Client: What chemical problem does this site pose for a binder?

Consultant: The target is a phage protein from unclassified Candidatus Gracilibacteria, possibly just one domain of it. The site is helical and rich in aspartate and glutamate, with hydrophobic side chains in between. A binder has to cover those greasy patches without leaving the neighbouring carboxylates stripped of water and unpartnered.

Client: The target sequence is: MKEAELYTNYLSKLEEALVQENMDNIDYIVETLYTSGLSENDMDKIDDILHEATLFLEFGEEEYKETALDLITDFKN

The starting nanobody, numbered sequentially rather than by an antibody scheme, is: QVQLQESGGGLVQAGGSLKLSCTASGLTFRYYRMGWFRQIARKKREFVASIGPFTGSTNYLDSVKGRFIISRDDAKNTLYLQMNSLKPEDTAVYYCAAMIGFRSITSEEAYAYWGQGTQVTVSS

The predicted pose of the binder on its target:
């Protein structure tokens, strides 16, 4: 399975879960992406996304959610 | 009101072993990268080991690799450091620390929460 195809699909699902504030699904996807074995460049972008999503999981503050969503949008472009 | 509390320090002869524990409260432990740092005398705190959230990937200071084993028990909110083949150079105050993220895992500035430390003294 190609890494780019795998985590692009999961990033789209993470985006949806963040918008819905579906905390269980955010948790599942964050763990899955964190453990997926991505390239160094993609890890740098994924790490930032995962960092903000995990801050949202832990603290529930909208700033973390919005930052994660912005980072996902940047990655997709 | 995040609290990290180390225990298990003490005096041990060179070649001996100790197991340190760190209990955490006030945080969702499984989300955090946990780390051990040590402070020798008046020096800056030195990275010793870290263990990632979820999969528990580990990283070690080169001089302790193969002698120290970091582990975690998320059900008990507890971090461990098994220290084997101890040397006088390992004498230090050992600190438990916590962060969220992947970057700068050896930098003390990346860790948001810290314990009070436990003294390990290795006699020659």
């Amino acid at each position: 399975m190609k890494e780019a195809e795998l985590y692009t699909n999961y990033l789209s699902k993470l985006e949806e879960a963040l918008v819905q504030e579906n905390m269980d699904n955010i948790d599942y996807i964050v763990e899955t992406l964190y453990t997926s074995g991505l390239s160094e460049n993609d890890m740098d972008k994924i790490d930032d996304i995962l960092h903000e999503a995990t801050l949202f999981l832990e603290f529930g503050e909208e700033e973390y959610k919005e930052t994660a969503l912005d980072l996902i949008t940047d990655f997709k472009n | 009101q995040v609290q990290l509390q180390e225990s298990g320090g003490g005096l041990v002869q060179a070649g001996g072993s100790l197991k340190l524990s760190c209990t955490a409260s006030g945080l969702t432990f499984r989300y955090y990268r946990m780390g051990w740092f040590r402070q020798i005398a008046r020096k800056k705190r030195e990275f010793v080991a870290s263990i990632g959230p979820f999969t528990g990937s580990t990283n070690y200071l080169d001089s302790v690799k193969g002698r120290f084993i970091i582990s975690r028990d998320d059900a008990k909110n507890t971090l461990y450091l098994q220290m084997n083949s101890l040397k006088p150079e390992d004498t230090a105050v050992y600190y438990c620390a916590a962060m969220i993220g992947f970057r700068s895992i050896t930098s003390e500035e990346a860790y948001a929460y810290w314990g009070q430390g436990t003294q390990v003294t290795v006699s020659s």

What are your answers based on?

Consultant: All structures and binding outcomes here are computed, with nothing measured. Each mutant is built on the incumbent, the best design so far, and compared with it.

Client: In the binder's CDR1, T28 hydrogen-bonds to target E58, including through backbone, while R33 has no steady contact. What are T28→R and R33→I together likely to do to binding?

Consultant: Likely diminish it greatly. No reliable complex is predicted. Losing threonine's short-range hydrogen bond may matter, but either substitution could be responsible.

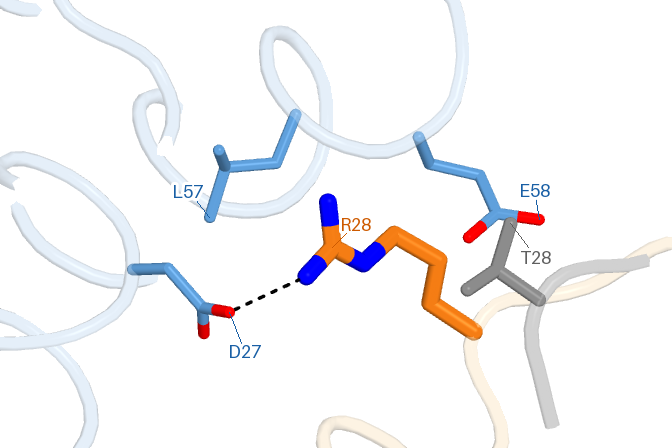
T28→R near target D27, L57 and E58, with the old side chain gray, the new one orange and target residues blue. These views use one predicted model apiece and draw its polar contacts as dashes; the discussion ignores those that don't recur across predictions.

Client: Binder R30 forms salt bridges with target D27 and E31, and S57 in CDR2 has no steady partner. Does R30→N with S57→E strengthen the hold?

Consultant: No, predicted binding gets much weaker, and the binder's placement becomes uncertain. Removing a positive charge and adding a negative one both plausibly hurt against an acidic surface.

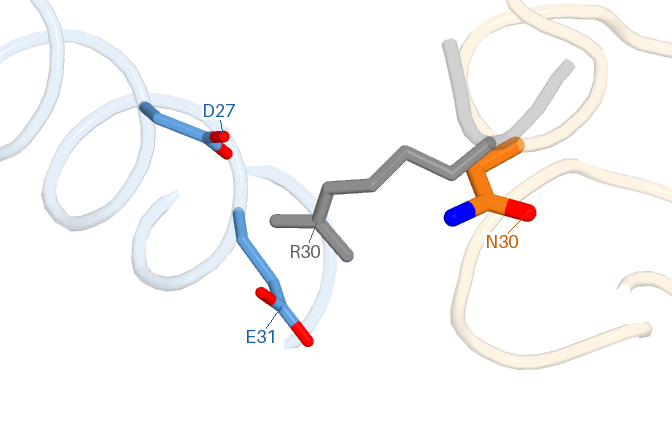
R30→N beside target D27 and E31.

Client: Binder Y31 hydrogen-bonds to target D27 and lies against D27, T54, L57 and E58. Does Y31→R weaken or strengthen the association?

Consultant: It weakens it sharply in the prediction, leaving no dependable pose. Despite the acids nearby, arginine probably cannot replace the ring's fit against target T54 and L57.

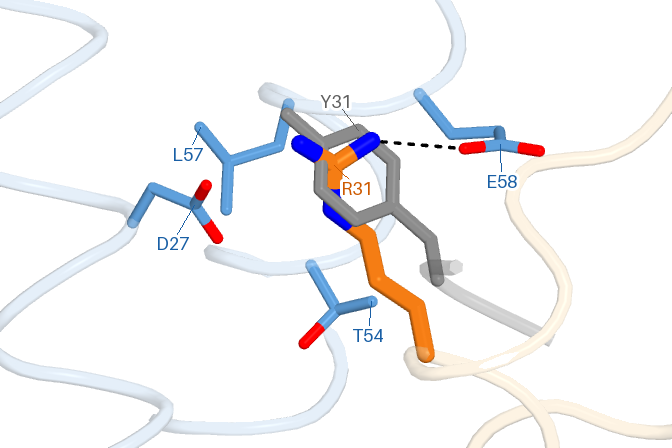
Y31→R among target D27, T54, L57 and E58.

Client: Binder Y32 rests on target E58 and hydrogen-bonds to it. Where does Y32→N stand relative to the incumbent?

Consultant: Far behind, as computed, with no settled binding mode. Asparagine can hydrogen-bond too, but presumably lacks tyrosine's reach and broad face.

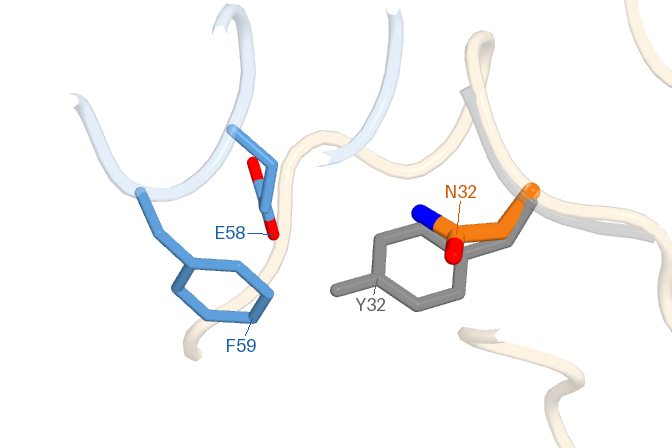
Y32→N laid onto the earlier design's pose, near target E58 and F59.

Client: In the binder's CDR3, I100 contacts target H51, T54, L55 and E58, with a backbone hydrogen bond to H51, and F102 touches target D47. What are I100→L and F102→Y likely to do?

Consultant: Likely diminish binding. Y102 touches target M43 and D47, but L100 keeps only L55 and loses the hydrogen bond. That suggests isoleucine's branching suits this spot, though the tyrosine may share the blame.

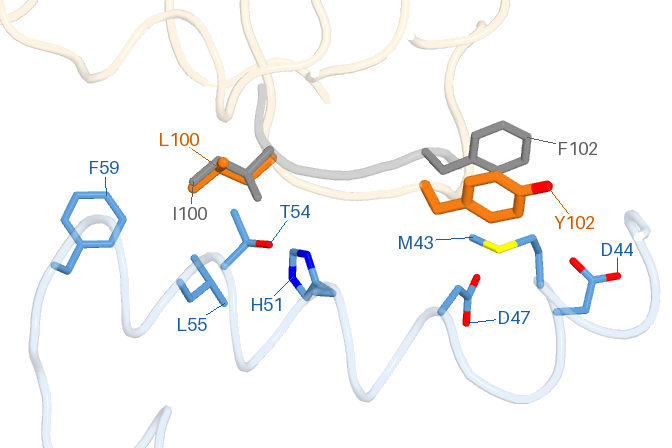
I100→L and F102→Y with target M43, D44, D47, H51, T54, L55 and F59.

Client: Binder F54 in CDR2 sits against target V30, E31 and Y34, while R33 has no steady contact. Does R33→H with F54→H strengthen the hold?

Consultant: Yes, predicted binding strengthens, and this mutant becomes the incumbent. H54 lies against target E31 and Y34 and hydrogen-bonds to E31, while H33 has no steady partner. Elsewhere, binder R30 loses its bridge to target E31, Y31 its hydrogen bond to D27, and P53 its contact with Y34. A polar ring may suit the glutamate better, but the credit belongs to the pair.

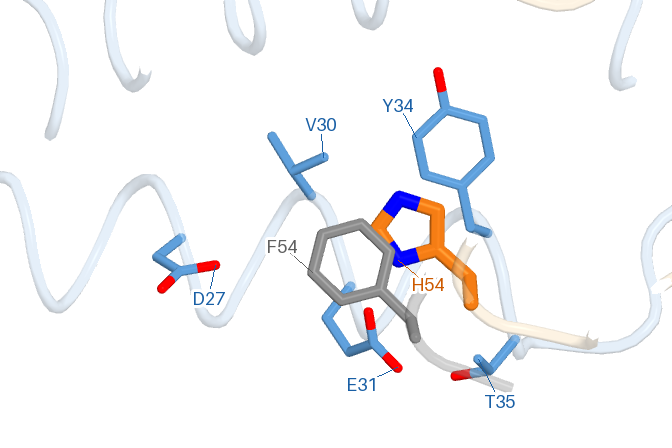
F54→H with target D27, V30, E31, Y34 and T35.

Client: Starting from that H54, bonded to target E31 and touching Y34, does H54→M weaken or strengthen the association?

Consultant: It is predicted to weaken it greatly. Methionine still touches both residues, without the hydrogen bond. The contacts just lost by binder R30, Y31 and P53 return, yet don't compensate. A flexible, nonpolar chain seems a poor stand-in for the ring.

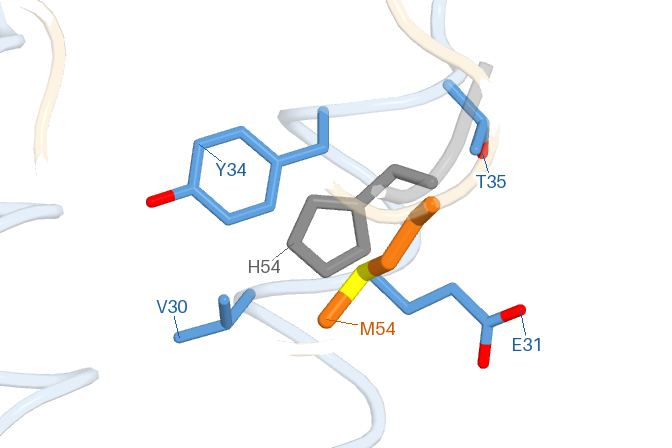
H54→M with target V30, E31, Y34 and T35.

Client: Binder L27 in CDR1 only grazes target E58. Where does L27→F stand?

Consultant: Far behind the incumbent in predicted binding. Phenylalanine also just brushes E58, but binder H54 loses its hydrogen bond to target E31, and I100 loses its backbone bond to H51 and its contact with E58. The extra bulk may shift how the loops sit.

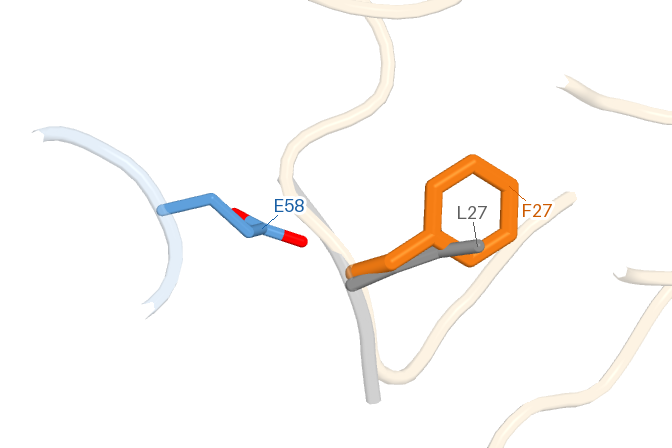
L27→F near target E58.

Client: In the incumbent, binder R30 bridges to target D27, and F102 now leans on target Y34. What are R30→K and F102→W likely to do?

Consultant: Likely diminish binding severely. K30 keeps the bridge, W102 touches and hydrogen-bonds to Y34, and binder Y31 gains contact with target D27. Binder H54 does lose its bond to target E31, but the contacts hardly explain so large a drop.

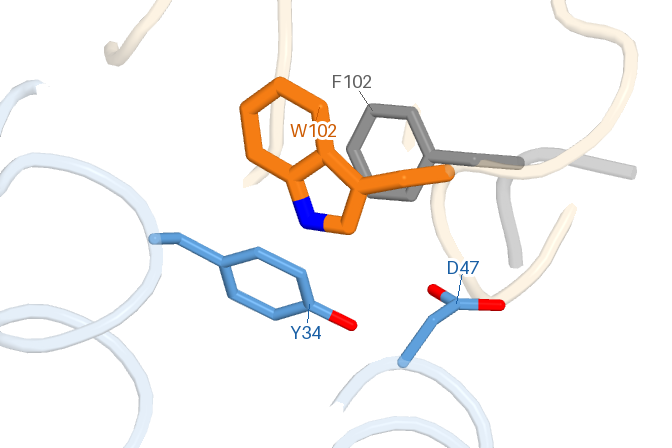
F102→W with target Y34 and D47.

Client: Binder Y31 now covers target T54, L57 and E58, and binder T55 touches target T35. Does Y31→W with T55→L strengthen the hold?

Consultant: No, modelled binding gets much weaker, with no trustworthy arrangement of the chains. Both side chains grow, so crowding at either position is possible.

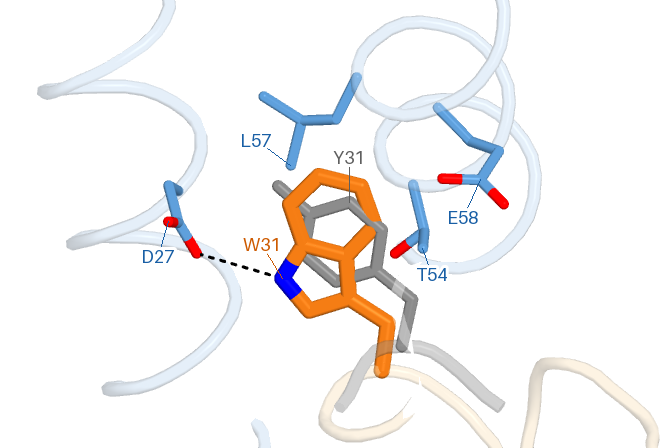
Y31→W among target D27, T54, L57 and E58.

Client: Back to binder H54, which contacts target E31 and Y34. Does H54→R weaken or strengthen the association?

Consultant: A large weakening is predicted. Arginine touches both residues and bridges to target D27, and binder F102 picks up target D47, but the hydrogen bond to E31 is gone. As with methionine, I infer that a flexible chain fits worse than a ring, even with a complementary charge.

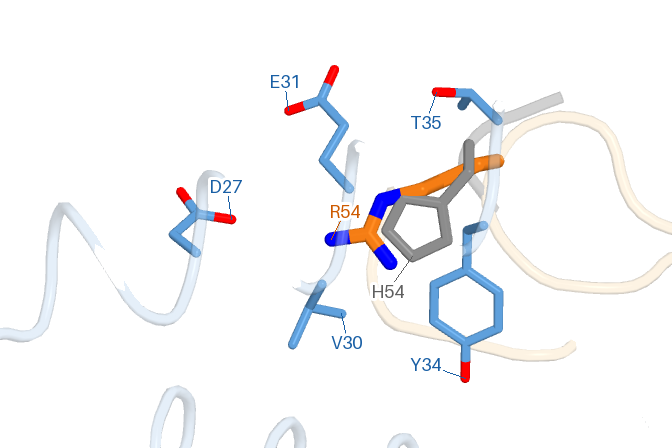
H54→R with target D27, V30, E31, Y34 and T35.

Client: Where does Y31→P stand, replacing the binder's ring over target T54, L57 and E58?

Consultant: Far behind, with no credible complex predicted. Proline offers much less surface and may also distort CDR1.

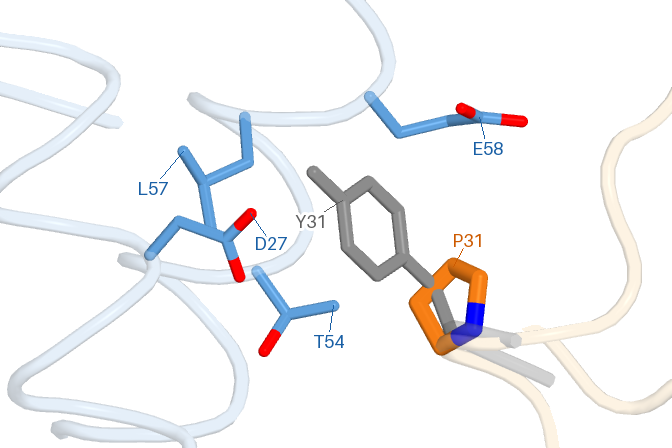
Y31→P laid onto the earlier design's pose, near target D27, T54, L57 and E58.

Client: What is Y31→R likely to do in this incumbent, where the tyrosine covers that same patch without bonding to target D27?

Consultant: Likely diminish binding drastically. The pose is again unresolved. Seeing this in both backgrounds suggests that the ring's packing matters even without its hydrogen bond.

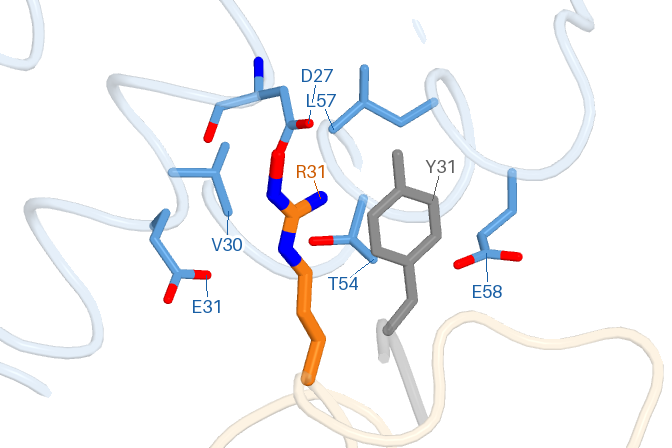
Y31→R with target D27, V30, E31, T54, L57 and E58.

Client: Does Y31→V, a small hydrophobic residue facing target T54, L57 and E58, strengthen the hold?

Consultant: No, binding is expected to get much weaker, and the binder finds no definite position. Valine is probably too short to span the patch.

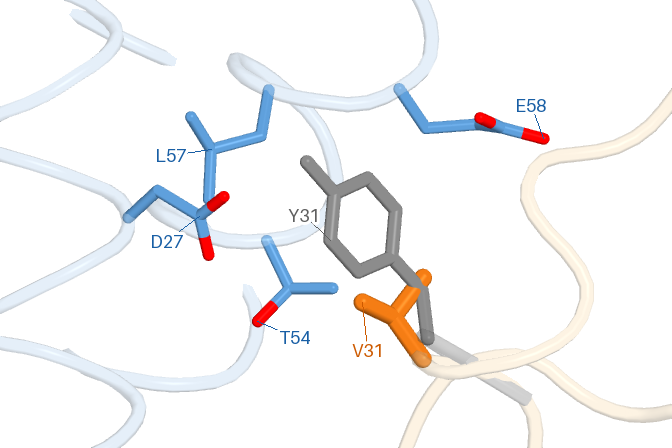
Y31→V laid onto the earlier design's pose, near target D27, T54, L57 and E58.

Client: Take Y31→L at that patch, together with F102→T, replacing the binder's ring against target Y34. Does this weaken or strengthen the association?

Consultant: It weakens it in the prediction, though less than the other mutants at position 31. L31 touches target T54 and E58 but not L57, T102 hydrogen-bonds to target D47, and binder I100 no longer presses against target H51. Leucine may partly imitate the ring, although its effect can't be separated from the threonine's.

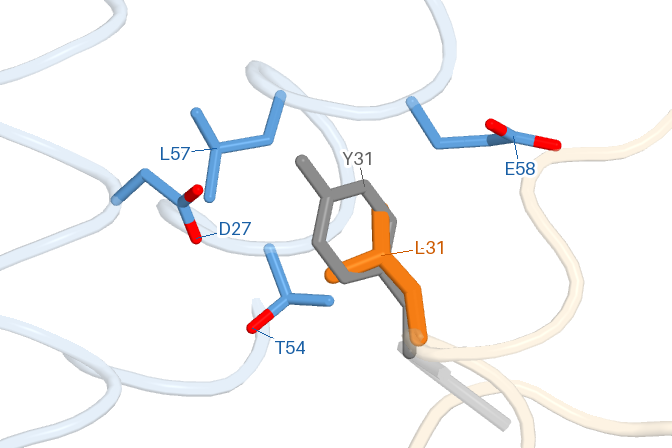
Y31→L among target D27, T54, L57 and E58.

Client: Where does Y31→R with F102→G stand, changing the same rings, which face the target's L57 patch and Y34 respectively?

Consultant: Far behind the incumbent, with no convincing pose computed. Y31→R does that by itself, so this says little about the glycine.

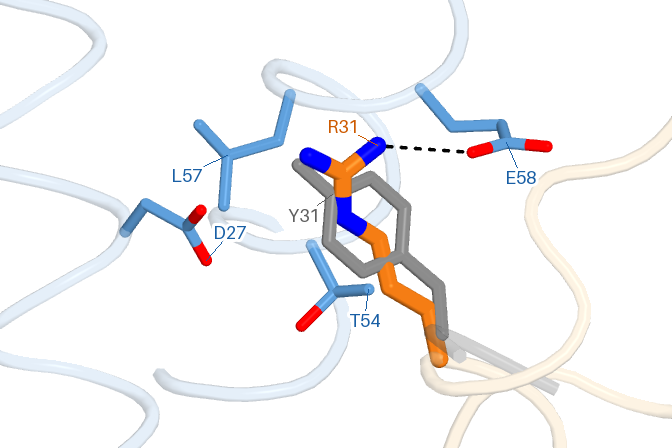
Y31→R with target D27, T54, L57 and E58.

Client: Binder I100 nestles among target H51, T54, L55 and E58, with its backbone bond to H51. What is I100→N likely to do?

Consultant: Likely diminish binding greatly, and the model gives no firm placement. A polar amide is presumably costly to bury against target L55. Together with the leucine mutant, this suggests that both hydrophobicity and shape count.

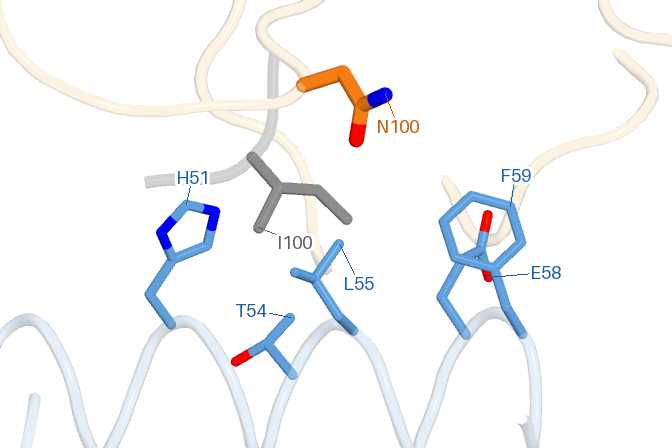
I100→N laid onto the earlier design's pose, near target H51, T54, L55, E58 and F59.

Client: Binder Y31 covers target T54, L57 and E58, while Y113 in CDR3 skims target F59. Does Y31→S with Y113→P strengthen the hold?

Consultant: No, predicted binding gets much weaker, and the docking is unreliable. Serine would leave the patch bare and proline could bend CDR3, so either may be responsible.

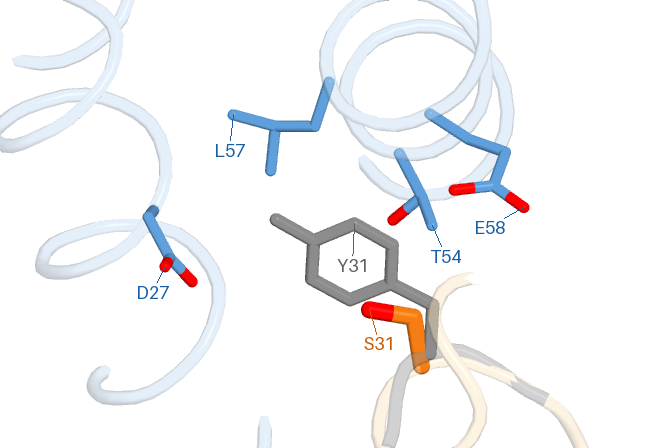
Y31→S laid onto the earlier design's pose, near target D27, T54, L57 and E58.

Client: Binder H54 hydrogen-bonds to target E31 and lies against E31 and Y34. Does H54→Y weaken or strengthen the association?

Consultant: It strengthens it greatly in the prediction, making this mutant the incumbent. Y54 lies against both residues with no hydrogen bond to E31, and binder Y31 regains its bond to target D27. So the histidine's bond is dispensable. A broad ring with a polar edge may best suit this partly charged surface, though the contacts explain the gain only in part.

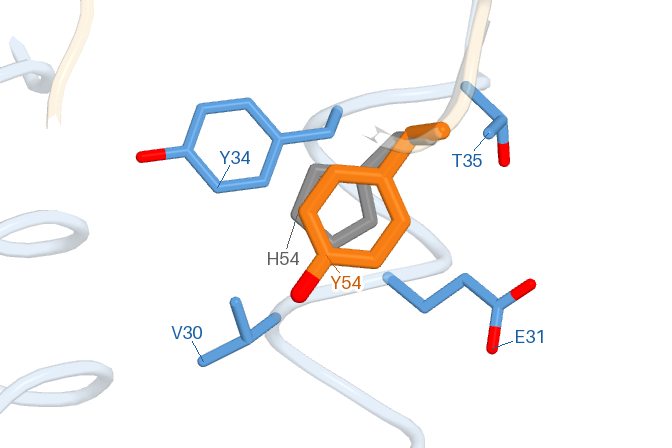
H54→Y with target V30, E31, Y34 and T35.

Client: Which design is best overall?

Consultant: That one, which carries R33→H and F54→Y relative to the start. It has a confidently modelled interface and far better predicted binding than the starting nanobody.

Its sequence is: QVQLQESGGGLVQAGGSLKLSCTASGLTFRYYHMGWFRQIARKKREFVASIGPYTGSTNYLDSVKGRFIISRDDAKNTLYLQMNSLKPEDTAVYYCAAMIGFRSITSEEAYAYWGQGTQVTVSS

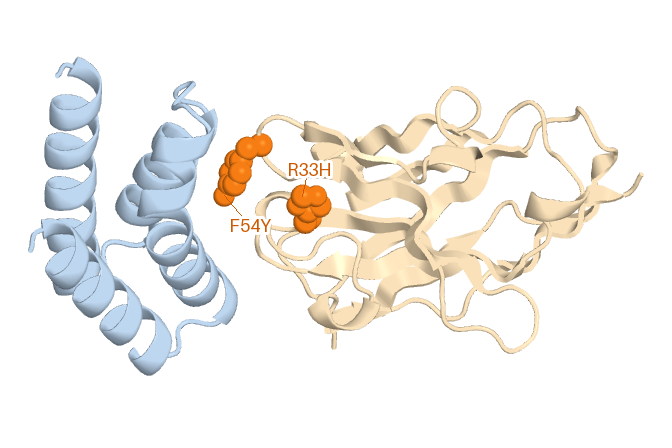
The whole final complex, target pale blue and binder pale orange, with side chains that differ from the start as orange spheres.

Client: So what does this target want from a binder?

Consultant: The predictions favor rings and well-fitted hydrophobic side chains, bordered by polar partners for the acids. In the binder, that means tyrosine at 31 over target T54, L57 and E58, tyrosine at 32 bonded to target E58, and tyrosine at 54 against target E31 and Y34. Isoleucine at 100 suits the patch around target H51 and L55.

The modelled interface also pairs binder T28 with target E58, R30 with D27, T55 with T35, F102 with Y34, and R103 with D47. Those binder residues are worth keeping, on thinner evidence, since none is changed alone and R103 is never changed.

The predictions argue against replacing the tyrosine at binder position 31, shrinking 32, making 100 polar, enlarging 27 to phenylalanine, or putting a flexible chain at 54. Above all, they discourage trading a well-seated ring for arginine merely because the target is acidic.